# Changes to a minibinder against a DUF4468 domain-containing protein

The target was a DUF4468 domain-containing protein from a Crocinitomicaceae bacterium.

Target sequence: MIFIFFQGVLFFAQENTNVKVIIKLRPIENFRGKLKNCTSSVFENNVLVSKKIIQGHKFKFKLDSKSIYKIVFEKKPYVSKHIIVNCAGIPPREKSKFKLKADISLFRYKKEYDTSFLAKEPISVGYYNEIKEEMIWDFEYNRSMVEKIIHTMTKK

Starting binder: MVKELVVLILEFYEEDFERLLELVKVVFKHLKDKEEAKEVVEELKKYFDEDEKKEVEKVYEEYEQ

All structures and binding effects described here came from computation rather than measurement.

## Mutant 1: L23Q

For this binder, L23Q was predicted to hinder binding. Leu23, in the binder's second helix, had rested against target Phe139 and Arg143. Glutamine kept Phe139, reached Val146 and hydrogen-bonded to Asn142, but left Arg143. Binder Glu11 also lost its backbone hydrogen bond to target Asp103. The new polar contact apparently did not repay the loss of a hydrophobic side chain, and the starting design remained the incumbent.

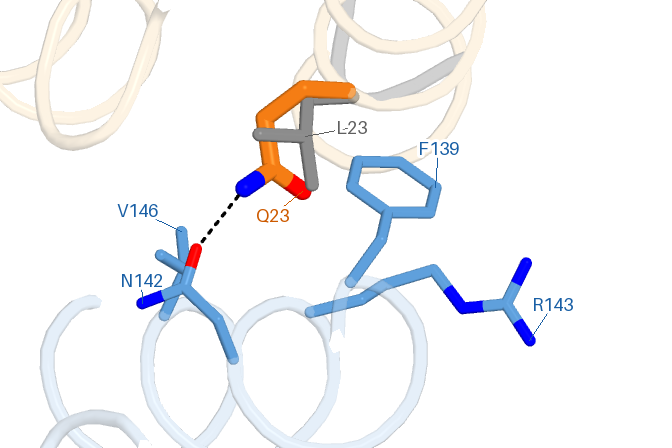
L23Q beside target Phe139, Asn142, Arg143 and Val146, with the old side chain gray, the new one orange and target residues blue. In every panel, a dashed line is a polar contact in that particular model; a bond that most other predictions lack is treated as absent in the text.

## Mutant 2: L8A

As far as predicted binding went, L8A was severely detrimental. Leu8, in the binder's first helix, had leaned on target Ile149. With alanine there, the binder could not be placed reliably on the target. A lone methyl group was probably too small to cover this hydrophobic spot, and the change was dropped.

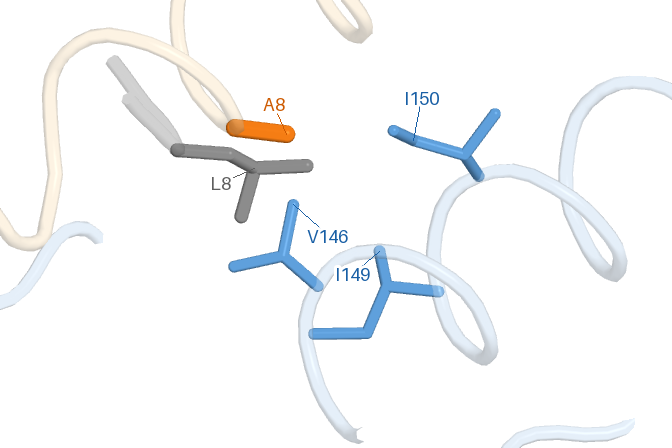
L8A with target Val146, Ile149 and Ile150.

## Mutant 3: L23K

L23K diminished predicted affinity relative to the incumbent. Lysine hydrogen-bonded to target Asn142 but gave up the leucine's contacts with Phe139 and Arg143. A new salt bridge from binder Glu22 to target Arg143 did not rescue the mutant. As with glutamine, a flexible chain with a polar tip seemed a poor match for this surface, so Leu23 stayed.

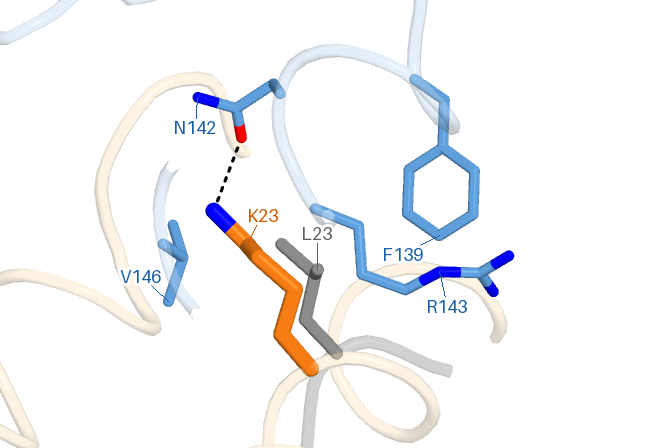
L23K with target Phe139, Asn142, Arg143 and Val146.

## Mutant 4: Y13G

With Y13G, the binder was expected to bind about as before. Tyr13, at the end of its first helix, had hydrogen-bonded to the backbone of target Trp137 and Phe139 and lain against both residues and Asn142. Glycine made no lasting contact. The binder shifted, bringing its Phe12 onto target Phe139 and its Glu11 into a salt bridge with target Arg26 in place of Lys81. That rearrangement may have offset the loss. The incumbent was kept.

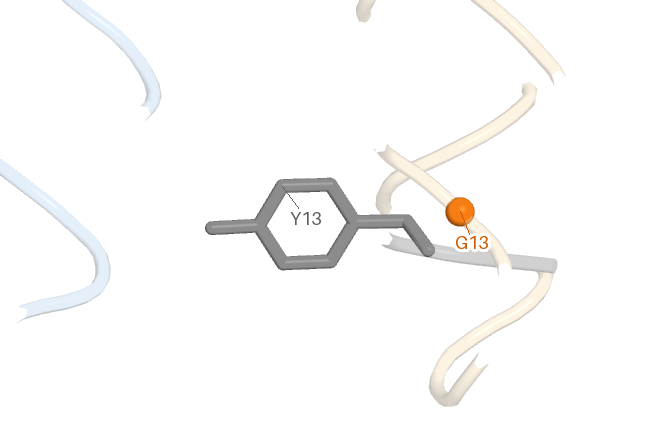
Y13G, with the old binder laid onto the new pose and no target residue near enough to draw.

## Mutant 5: K3H+L10M+V27F

For this binder, K3H+L10M+V27F was predicted to hinder binding greatly. Binder Lys3, Leu10 and Val27 had touched target Glu29, Phe31 and Ile150, respectively, but the mutant yielded no trustworthy arrangement of the complex. Weaker attraction to Glu29 or crowding by the new phenylalanine could have contributed, though the changes could not be judged separately. None was kept.

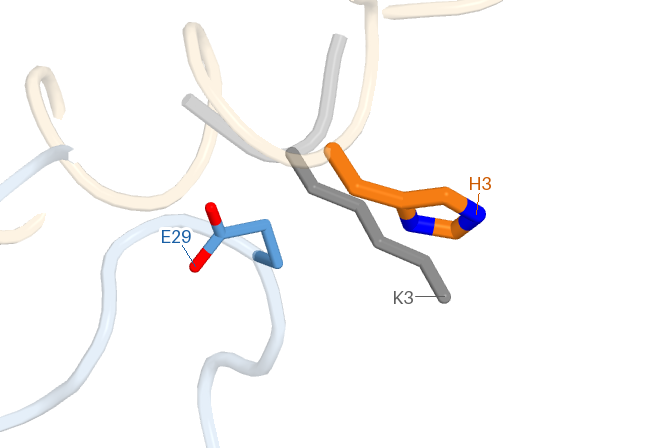
K3H beside target Glu29.

## Mutant 6: E14H

In terms of predicted binding, E14H was beneficial. Glu14, in the loop after the binder's first helix, had touched target Phe31 and formed a salt bridge with Arg32, but it also sat near the like-charged Asp103. Histidine instead lay against target Ala102 and Trp137 and hydrogen-bonded to Asn142, while binder Phe12 gained target Asn142 and Met145. Relief of the repulsion, along with a ring able to both pack and hydrogen-bond, plausibly outweighed the lost salt bridge. This mutant became the incumbent.

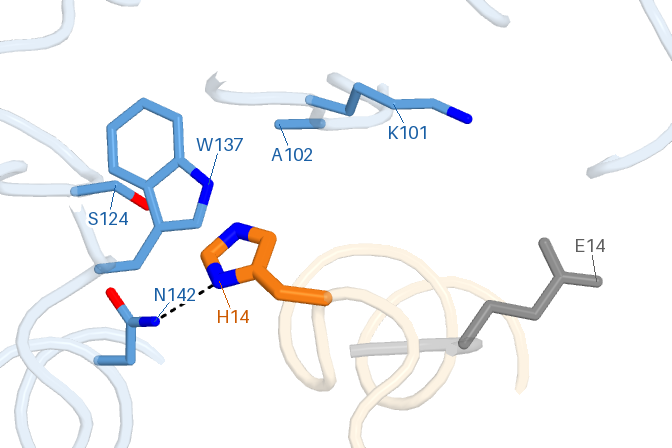
E14H, with the old binder laid onto the new pose, near target Lys101, Ala102, Ser124, Trp137 and Asn142.

## Mutant 7: H14F+R19V+H30I

Predicted affinity fell far below the incumbent's with H14F+R19V+H30I. Phe14 kept target Ala102 and Trp137 but could not hydrogen-bond to Asn142. In the binder's second helix, Val19 kept target Phe139 but lost the arginine's hydrogen bond to the Trp137 backbone. Ile30 added target Glu147 and His151 to the existing Ile150 contact, while the salt bridge from binder Glu22 to target Arg143 disappeared. Hydrophobic contact seemed a poor trade for these polar bonds, although no single change could be blamed. The set was discarded.

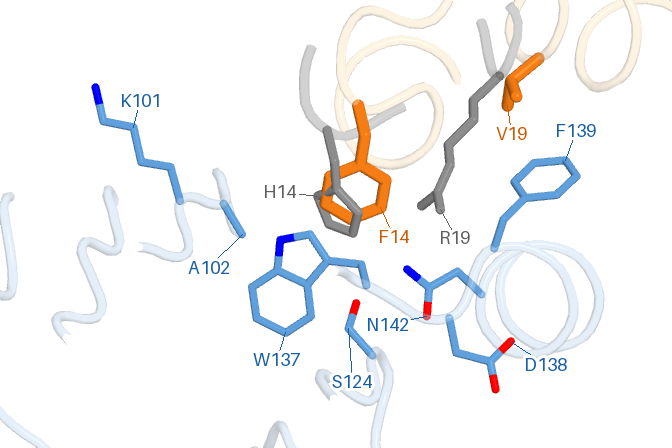
H14F and R19V near target Ala102, Trp137, Phe139 and Asn142.

## Mutant 8: V7T+L10I+K46N

Carrying V7T+L10I+K46N, the binder was modelled to bind much as before. Thr7 kept the valine's contacts with target Ile28 and Phe31 and added hydrogen bonds to their backbone. Ile10 only grazed target Phe31, where leucine had sat firmly. Asn46, in the binder's third helix, made a backbone hydrogen bond to target Arg32, which lysine had merely brushed, but binder Tyr47 lost its hold on that arginine. Gains and losses may have cancelled, and the incumbent stood.

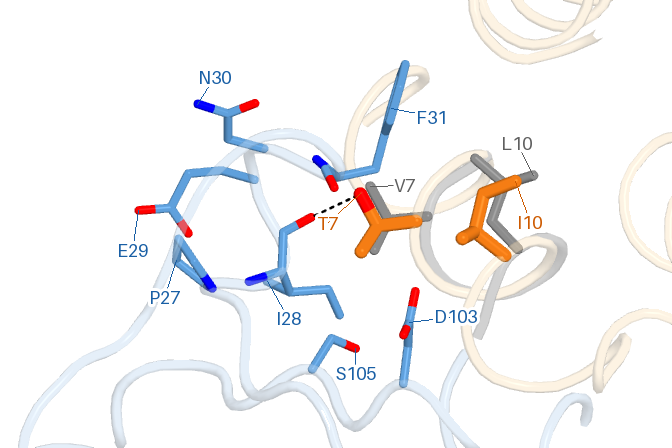
V7T and L10I near target Ile28, Phe31, Asp103 and Ser105.

## Mutant 9: M1S+R19Q+V27A

For this binder, M1S+R19Q+V27A was expected to hinder binding. The binder's N-terminal methionine had lain on target Met153 and Thr154, whereas serine found no stable partner. Gln19 stayed on target Phe139 but lacked the hydrogen bond to the Trp137 backbone. Position 27 only skimmed target Ile150, whether valine or alanine. The losses at positions 1 and 19 were the more visible candidates for the decline, and the changes were not carried forward.

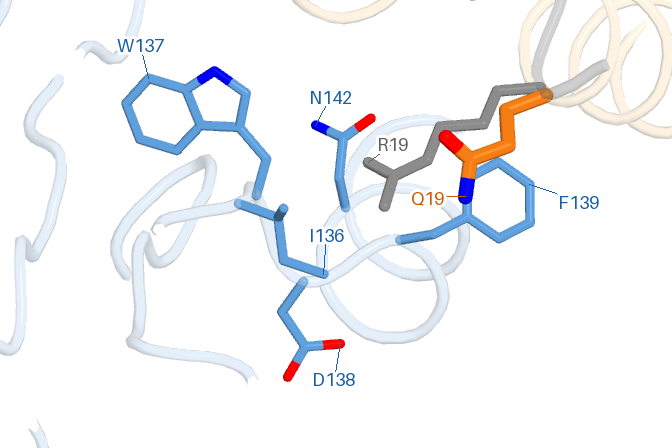
R19Q near target Trp137, Asp138, Phe139 and Asn142.

## Mutant 10: V7G+L8T+V26I

As far as computed binding went, V7G+L8T+V26I was beneficial. Gly7 gave up the valine's packing against target Ile28 and Phe31. Thr8 left target Ile28 but kept Ile149 and added Val146 and Ile150, and Ile26 held target Arg143 and Glu147 as valine had. Binder Glu4 gained a salt bridge to target Lys110 and a hydrogen bond to Tyr113.

Smaller side chains may have let the binder's first helix settle differently, with threonine retaining enough bulk to cover target Ile149 where alanine had not. The credit belonged to the set, which became the incumbent.

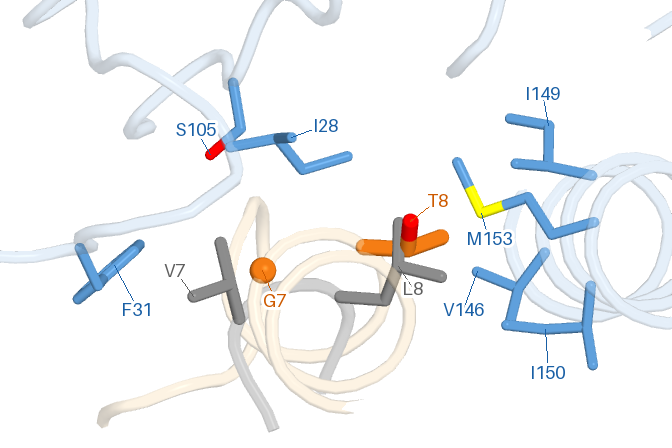
L8T and V7G near target Ile28, Phe31, Val146, Ile149 and Ile150.

## Mutant 11: E4D+D16N+L23Y

E4D+D16N+L23Y improved predicted affinity over the incumbent. Asp4 preserved the glutamate's contacts with target Ile28, Met153, Lys110 and Tyr113, although it lay near the like-charged Glu29. Binder loop position 16 had no persistent contact before or after. Tyr23 covered target Phe139, Arg143 and Val146, as leucine had in the incumbent. Elsewhere, binder Ile26 gained target Ile150, while binder Thr8 lost Val146 and Ile150.

An aromatic ring could supply the broad nonpolar face that glutamine and lysine had lacked at position 23, but these similar contacts did not clearly explain the gain. All three changes were carried forward.

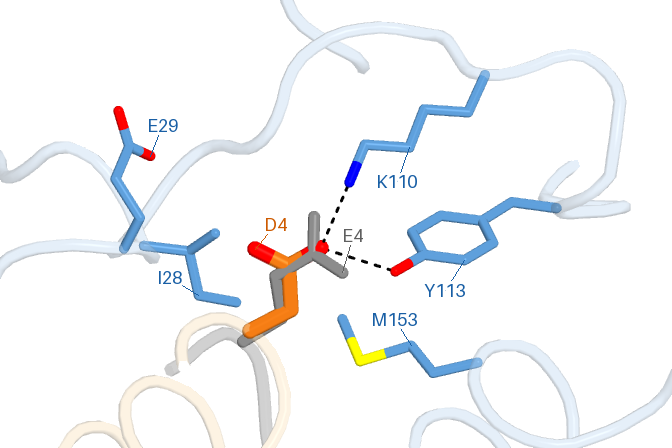
E4D with target Ile28, Glu29, Lys110, Tyr113 and Met153.

## Mutant 12: M1S

With M1S alone, the binder was predicted to bind far less readily. Met1 had rested on target Thr154, while serine only brushed Tyr113. Farther away, binder Phe12 lost target Met145 and Ile149, and binder His14 lost target Trp137. The methionine may have helped seat the whole first helix, which would also fit the decline of the earlier mutant containing M1S. Met1 was retained.

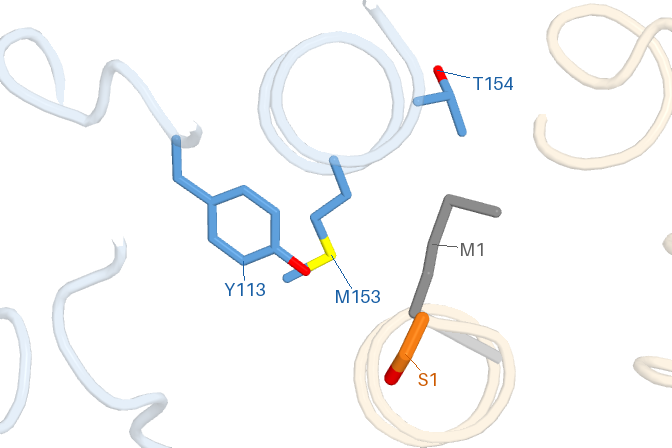
M1S near target Tyr113, Met153 and Thr154.

## Mutant 13: Y60L

For this binder, Y60L was computed to hinder binding. Neither residue at this position in the binder's fourth helix made sustained contact with the target. Even so, binder Asp4 lost target Ile28, and binder Phe12 lost target Ile123 and Met145. An indirect effect through the binder's fold was possible, but no local contact accounted for the result. Tyr60 stayed.

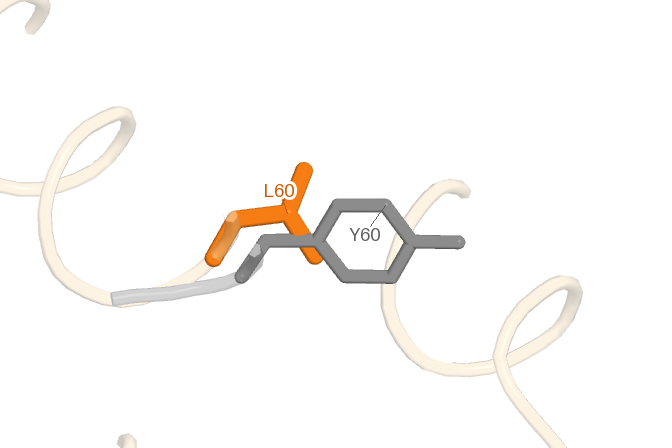
Y60L, with no target residue near enough to draw.

## Mutant 14: V6A+E15M+H30K

For predicted binding, V6A+E15M+H30K was strongly detrimental. Binder position 6 stayed clear of the target, while Met15 reached target Trp137 and Phe139, which glutamate had not. Lys30 kept target Ile150 and Thr154 but lost the histidine's contacts with Glu147 and His151. Binder Phe12 also came away from target Ile123, Met145 and Ile149. These losses may have outweighed the methionine's new contacts, though the responsible change was not isolated. The incumbent was unchanged.

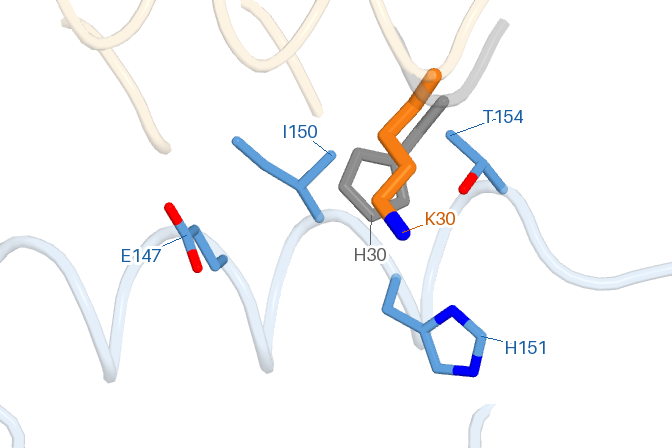
H30K with target Glu147, Ile150, His151 and Thr154.

## Mutant 15: E43I+E52Q+K53Q

E43I+E52Q+K53Q sharply diminished predicted affinity. These positions, in the binder's third and fourth helices, had no regular contact with the target before or after. Binder Phe12 nevertheless lost target Ile123, Met145 and Ile149 again. Removing the charges might have disturbed the binder's helices, but the contacts did not reveal how. The set was dropped.

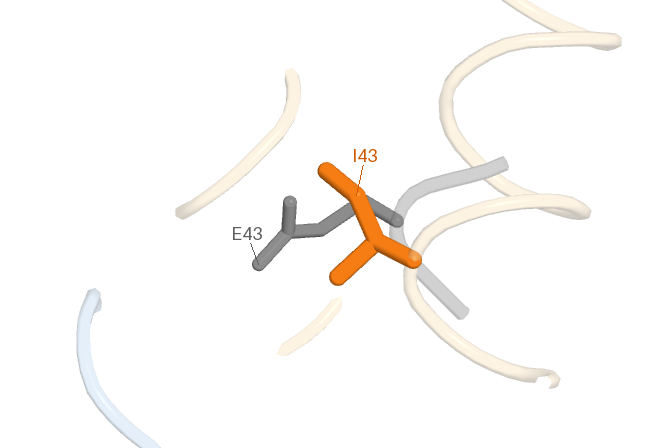
E43I, with no target residue near enough to draw.

## Mutant 16: L10K+R19Y+E22Q

Bearing L10K+R19Y+E22Q, the binder was expected to bind less readily. Lys10 still touched target Phe31, and Tyr19 still touched target Phe139. Gln22 moved onto Phe139, giving up the glutamate's salt bridge with target Arg143, and binder Tyr47 lost its hydrogen bond to the backbone of target Phe31. The missing charge pair was a plausible but untested cause. The incumbent was kept.

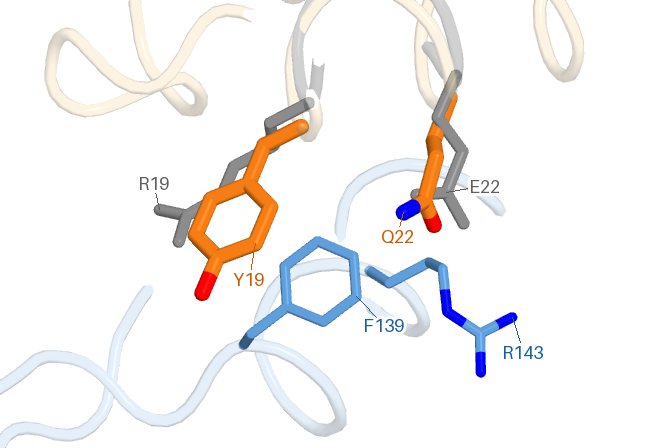
E22Q and R19Y with target Phe139 and Arg143.

## The resulting design

The best design was mutant 11, which carried E4D+V7G+L8T+E14H+D16N+L23Y+V26I. It was predicted to bind far better than the starting design, with a confidently modelled interface.

Final binder: MVKDLVGTILEFYHENFERLLEYVKIVFKHLKDKEEAKEVVEELKKYFDEDEKKEVEKVYEEYEQ

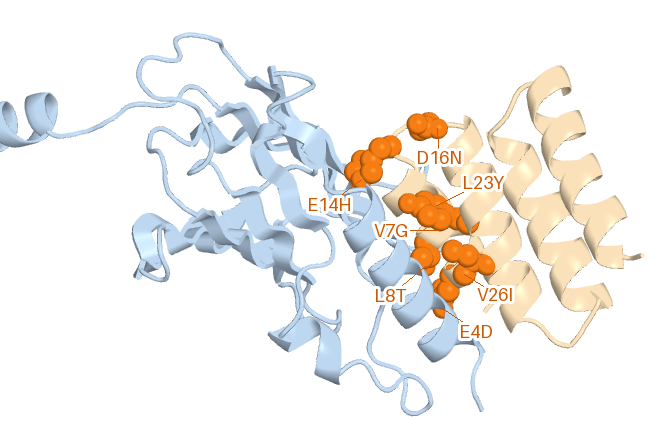
The whole final complex, with the target pale blue, the binder pale orange and side chains that differ from the start as orange spheres.

## What the predictions favored

The predictions favored nonpolar cover along the target's helical surface from Phe139 to Thr154. Binder Phe12 sat among target Ile123, Asn142, Met145, Val146 and Ile149, and several weaker mutants loosened its hold. Position 8 did well with leucine or, alongside Gly7 and Ile26, threonine. Position 23 suited leucine or tyrosine against target Phe139 and Arg143. Binder Leu5, Ile26, Val27 and His30 surrounded target Ile150, and Met1 lay on target Thr154.

Around this core, the favored design paired complementary charges: binder Asp4 with target Lys110, binder Glu11 with target Lys81, binder Glu22 with target Arg143, and binder Lys29 with target Glu147. Binder Leu10 and Tyr47 held target Phe31. At position 14, histidine against target Trp137 was preferred to a glutamate near target Asp103.

The predictions argued against serine at binder position 1, alanine at 8, and glutamine or lysine at 23. Replacements of binder Arg19 or His30 appeared only in weaker combinations, so the case for keeping them was less direct. Binder Tyr13 was dispensable in the starting design despite its contacts, whereas changes away from the interface, such as Y60L, could still cost predicted affinity.